User: What is the target, and where does the binder sit on it?

Expert: The target is a PAAR domain-containing protein. The binder, a nanobody, is modelled against a site made almost entirely of loops.

User: Here is the target sequence: MAGIARVNVDSAGGVITGALAPKVRVNGAPIAVVGATVAPHGQYQHAAPVMVQGSSKVRAGGLPVCRAGDEASCGHVASGSDTVSAA

And the starting nanobody: EVQLLESGGGEVQPGGSLRLSCAASGFIPDELLPSWYRQAPGKQREWVSTIYANGNTYYAESVKGRFTISRDNAKNTLYLQMSSLRAEDTAVYYCARLTRKSPRYPDKYEHVWGQGTLVTVKP

How should I read the results?

Expert: All structures and binding changes here are computed, and none is confirmed by measurement. Each round is compared with the baseline, the best design so far. Numbering is sequential along each chain and follows no antibody scheme.

User: Binder L33, in CDR1, rests against target G35 and L63. Would L33Y hurt the binder's grip?

Expert: Yes, it is predicted to weaken binding, so L33 stays. The variant cannot be placed reliably on the target, which leaves no contacts to interpret. Tyrosine may simply be too bulky here.

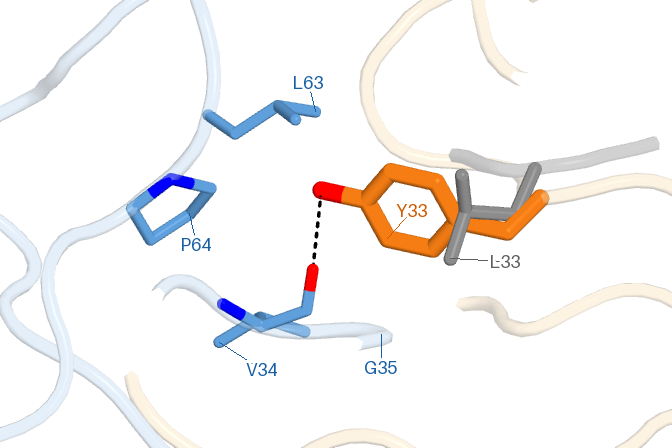
L33Y is shown with the old side chain gray, the new one orange, and target V34, G35, L63 and P64 blue. Here and below, any dashes link polar atoms that lie close in one sampled model; the discussion ignores those that don't recur across predictions.

User: Binder Y52, in CDR2, touches target L20. What's Y52L likely to do to binding?

Expert: Likely enhance it greatly, and it joins the baseline. Leucine still meets target L20. Elsewhere, binder L32 gains target V34, while binder Q44 reaches target Q43 and hydrogen-bonds to the backbone of target Y44. The smaller side chain may let the surfaces settle closer together.

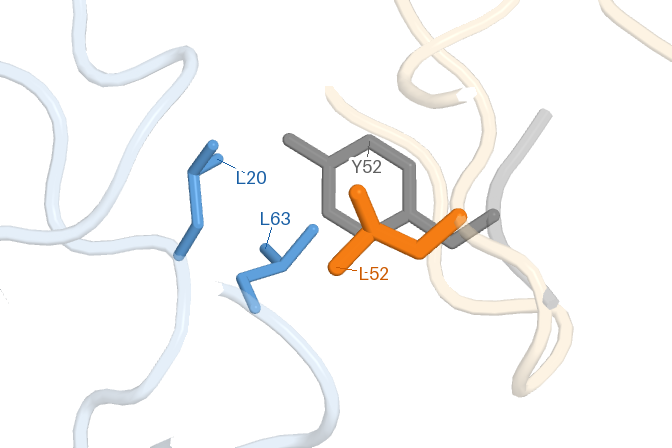
Y52L is shown beside target L20 and L63.

User: Binder Y58 lies against target L20. In CDR3, T99 has no steady partner and H111 grazes target V50. Is Y58F+T99L+H111L tighter or looser than the baseline?

Expert: Tighter, by prediction, and all three swaps carry forward. F58 covers target L20 and P22, L111 settles against target V50, and L99 finds no lasting contact. The salt bridge from binder D30 to target R59 disappears. Removing polar groups beside nonpolar target residues plausibly helps, though no single swap can take the credit.

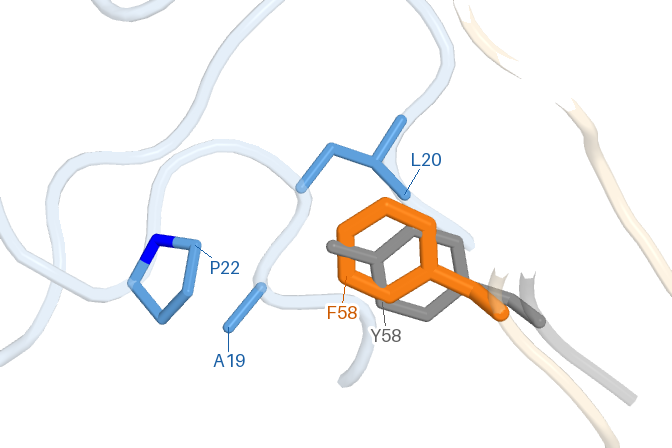
Y58F is shown with target A19, L20 and P22.

User: Binder Y109, in CDR3, nestles against target V34, V52 and P64, and its backbone hydrogen-bonds to that of V52. Is Y109W worth pursuing?

Expert: Not for binding here; the prediction is about unchanged, so Y109 stays. Tryptophan keeps the same contacts, suggesting that either ring can cover this patch. A salt bridge appears between binder D107 and target R67 without evident benefit.

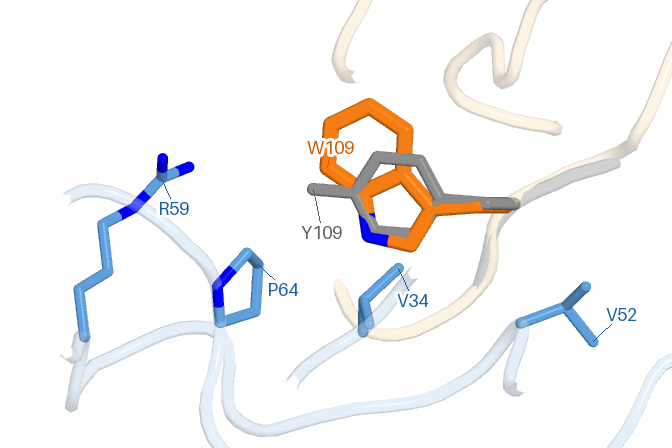
Y109W is shown among target V34, V52, R59 and P64.

User: Binder F58 spans target L20 and P22. Does F58I make a better or a worse binder?

Expert: A far worse predicted binder, so F58 remains. Isoleucine only brushes target L20 and misses P22. Binder framework residues Y37 and W47 also lose target A48 and T37, respectively. Hydrophobicity alone seems insufficient: the ring probably supplies reach and a flat face that a short, branched chain lacks.

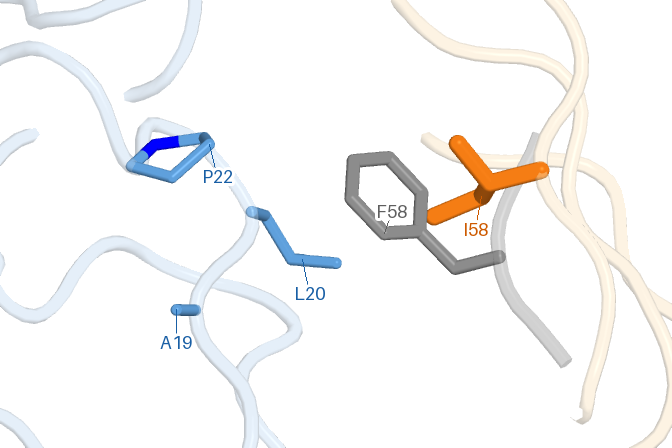
F58I is shown near target A19, L20 and P22.

User: Binder F58 meets target L20 and P22, and binder L98 leans on target V34. Does the nanobody bind better with F58Y+L98I?

Expert: No, worse in the prediction, and neither swap is kept. Y58 retains target L20 but loses P22, while I98 only skims target V34, G35, V50 and M51. The added hydroxyl or isoleucine's branch near the backbone could spoil the fit; this round cannot separate them.

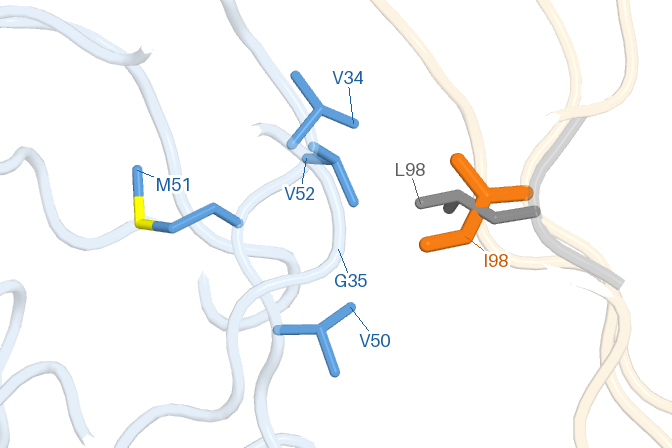
L98I is shown with target V34, G35, V50, M51 and V52.

User: Binder P34 and E110 have no steady contact with the target. Would P34T+E110Q hurt the grip?

Expert: No, it is predicted to improve it, and both enter the baseline. Neither new residue makes a steady contact, and binder L33 eases away from target L20 and L63. The contacts don't explain this gain.

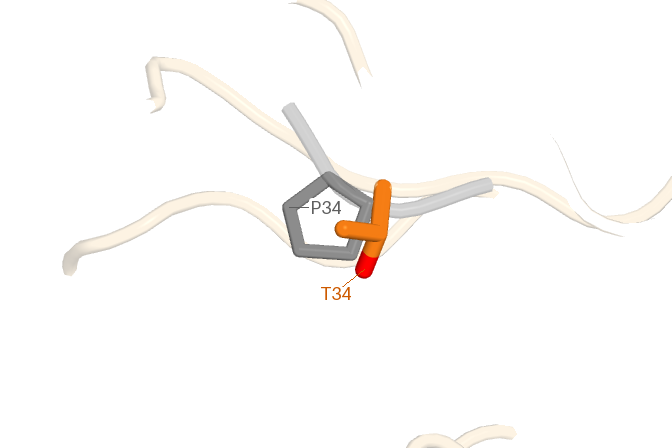
P34T is shown with no target residue close enough to draw.

User: Binder L52 now sits against target L63, and binder Y109 still covers target V34, V52 and P64. What's L52I+Y109M likely to do?

Expert: Likely diminish binding, so the baseline stands. I52 keeps target L63. M109 holds target V52, including the backbone hydrogen bond, but loses V34 and P64. A flexible chain probably covers this patch less well than a ring, although L52I may contribute.

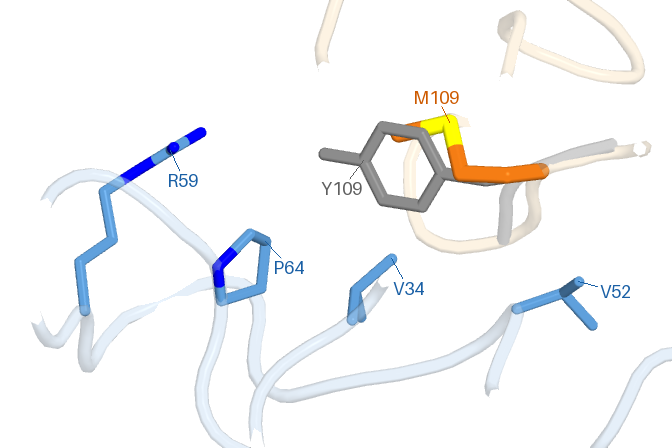
Y109M is shown beside target V34, V52, R59 and P64.

User: Binder L32 contacts target V34, L63 and P64. Binder D107 touches and hydrogen-bonds to target Q53, and pairs backbones with target G54. Is L32F+D107T tighter or looser?

Expert: Looser, as modelled, so both swaps are dropped. F32 keeps leucine's partners. T107 preserves the backbone bond and touches target S56, but gives up Q53. Losing that polar contact may be the cost, or the larger F32 may fit less well.

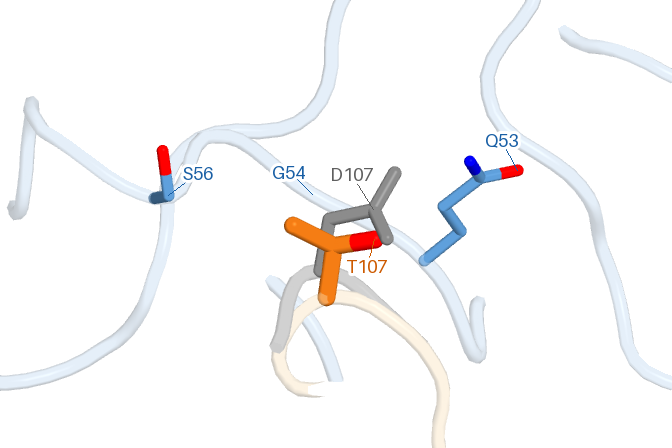
D107T is shown with target Q53, G54 and S56.

User: Binder L52 touches target L63, and binder K108 lies along target Q53. Is L52V+K108Q worth pursuing?

Expert: Not for binding, which is predicted to hold steady, so the baseline is unchanged. The binder's new valine still reaches target L63, while Q108 only grazes target V52 and Q53. Binder L33 regains target L63, and binder N54 hydrogen-bonds to the backbone of target G61. Small gains and losses may cancel.

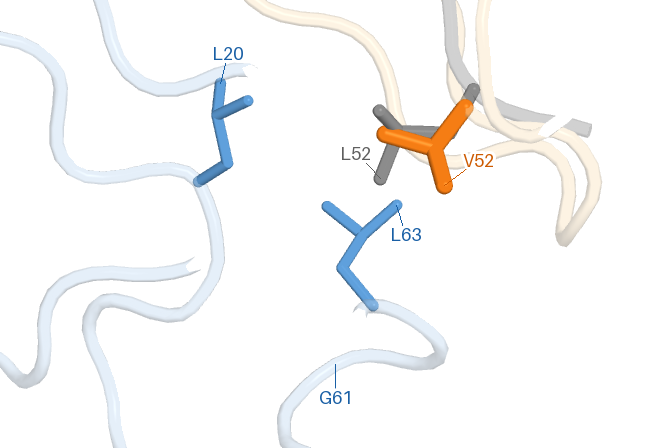
L52V is shown near target L20, G61 and L63.

User: Binder T34 has no steady partner, F58 covers target L20 and P22, and binder L111 meets target V50. Does T34M+F58H+L111S make a better or a worse binder?

Expert: A much worse one by prediction, and it is discarded. The pose shifts, putting H58 against target V34 and P64, while M34 and S111 make no stable contact. Turning two hydrophobic contact residues polar probably unseats the binder, though the three effects are entangled.

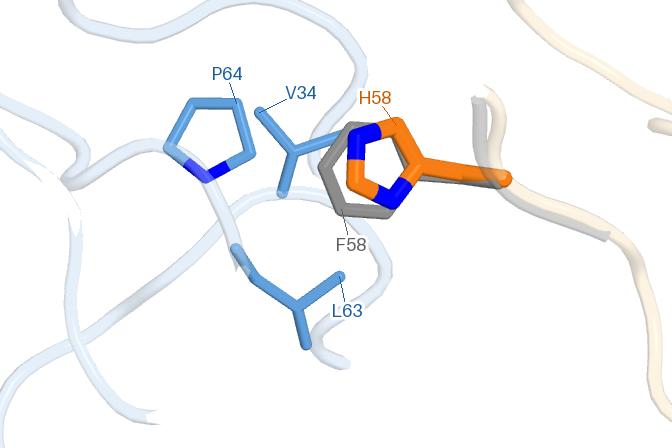
F58H is shown with target V34, L63 and P64, the old binder laid onto the new pose.

User: Binder F58 rests on target L20 and P22, and binder D107 engages target Q53 and G54. Is binding better with F58I+D107S?

Expert: No, it is computed to be worse, and neither swap stays. I58 touches target L20 without P22. S107 keeps the backbone bond to target G54 but loses Q53. F58I is a plausible cause, given its earlier result alone; serine's share is unclear.

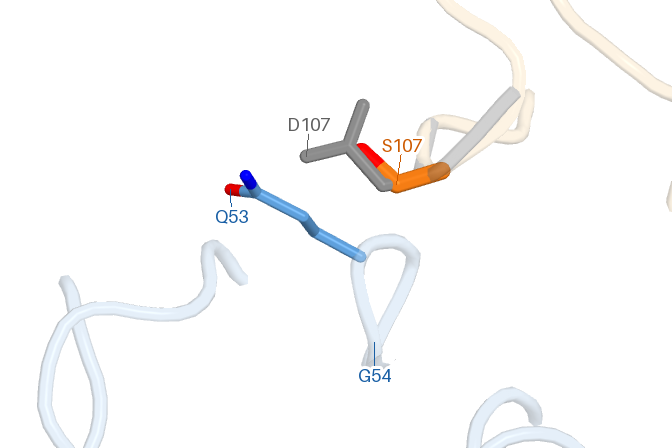
D107S is shown beside target Q53 and G54.

User: Binder L33 now only brushes target L20, V34 and G35. Would L33D hurt the grip?

Expert: Yes, predicted binding weakens sharply, so L33 is retained. D33 forms a salt bridge with target R59, but in a different pose. A charge is probably unwelcome beside the original nonpolar neighbours, even where leucine makes only light contact.

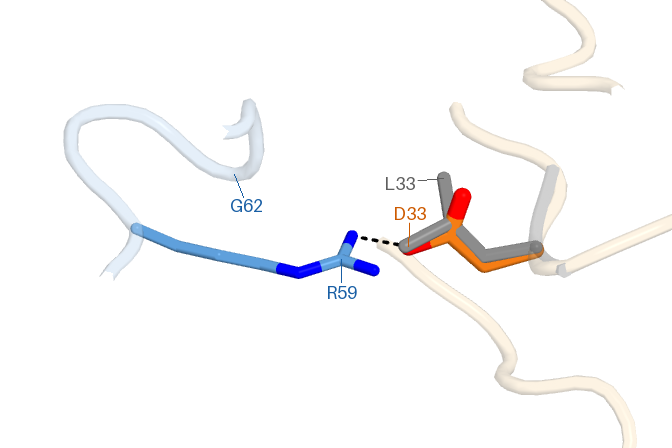
L33D is shown with target R59 and G62, the old binder laid onto the new pose.

User: Binder T34 and Q110 lack steady partners, while Y109 covers target V34, V52 and P64. What's T34M+Y109F+Q110E likely to do to binding?

Expert: Likely nothing, and the baseline stays. F109 keeps all three contacts and the backbone bond, while M34 and E110 remain unengaged. Unless opposing effects cancel, tyrosine's hydroxyl looks dispensable.

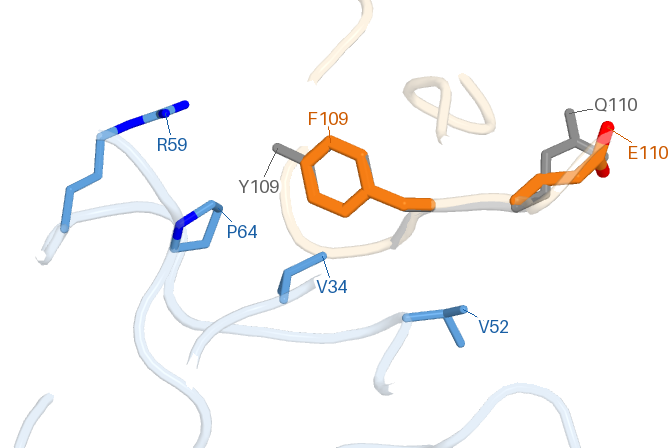
Y109F+Q110E is shown with target V34, V52, R59 and P64.

User: Binder A53, in CDR2, has no steady contact, and Y109 sits on target V34, V52 and P64. Is A53T+Y109W tighter or looser?

Expert: Tighter in the prediction, and it becomes the baseline. T53 has no steady partner and W109 reproduces tyrosine's contacts, so the contacts offer no explanation. Y109W alone is neutral on an earlier baseline, which hints that A53T or the combination matters.

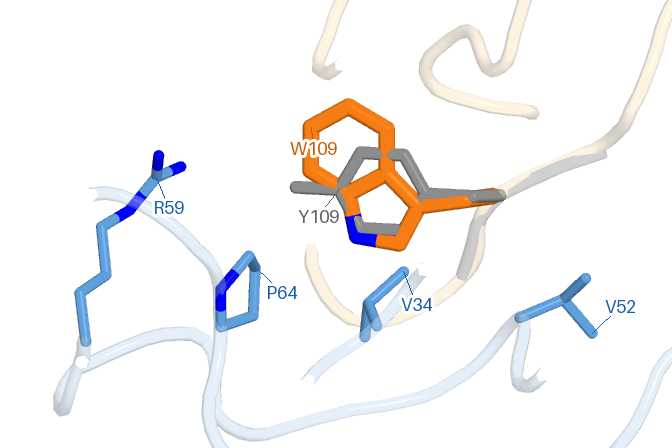
Y109W is shown against target V34, V52, R59 and P64.

User: Binder K108 touches target Q53, and binder W109 covers target V34, V52 and P64. Is K108Q+W109L worth pursuing?

Expert: No, it is predicted to bind far worse, and neither swap is kept. L109 holds target V34, V52 and the backbone bond but loses P64. Q108 merely skims target V52, and both it and binder D107 lose target Q53. Since K108Q is tolerated alongside L52V, removing the ring is the likelier cause.

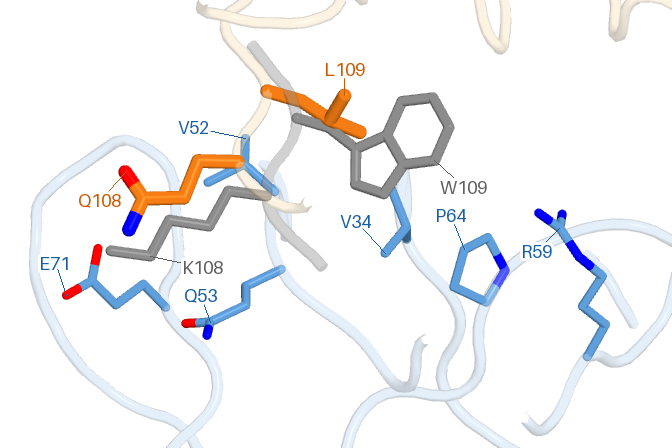
K108Q+W109L is shown with target V34, V52, Q53, R59, P64 and E71.

User: Which design comes out best overall?

Expert: The one carrying P34T+Y52L+A53T+Y58F+T99L+Y109W+E110Q+H111L. It is predicted to bind far better than the start, with a confidently modelled interface.

Its sequence is: EVQLLESGGGEVQPGGSLRLSCAASGFIPDELLTSWYRQAPGKQREWVSTILTNGNTFYAESVKGRFTISRDNAKNTLYLQMSSLRAEDTAVYYCARLLRKSPRYPDKWQLVWGQGTLVTVKP

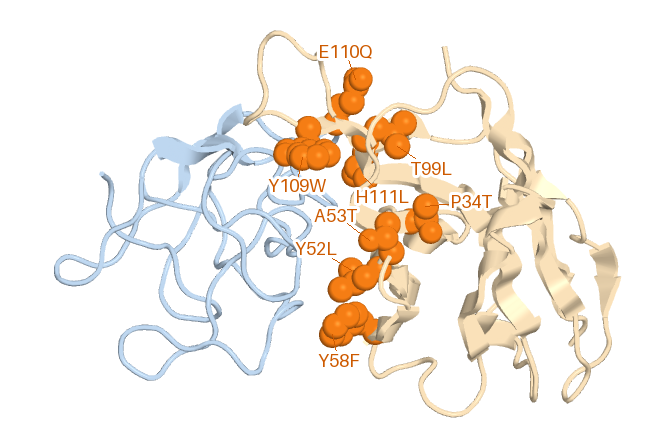
The final complex is shown with the target pale blue, the binder pale orange, and side chains that differ from the start as orange spheres.

User: What does this target want from a binder?

Expert: The predictions favor hydrophobic side chains shaped to its loops, with aromatic rings at binder positions 58 and 109. Phenylalanine suits 58, beside target L20 and P22. At 109, tyrosine, phenylalanine and tryptophan all cover target V34, V52 and P64. Binder position 52 prefers leucine to tyrosine and seems to tolerate valine. Binder L32 and L98 add contact with target V34, and binder L111 with target V50.

In CDR3, positions 107 and 109 make backbone hydrogen bonds to target G54 and V52, and aspartate at 107 also holds target Q53. Binder framework residues Y37, Q44 and W47 extend the interface. Swaps at binder 34, 53, 99 and 110 accompany predicted gains without steady contacts, so their roles remain uncertain.

The predictions argue against aspartate or tyrosine at binder 33 and isoleucine at 58. Less certainly, because the evidence comes from combined swaps, they also disfavor nonaromatic residues at 109, more polar ones at 58 and 111, and serine or threonine at 107.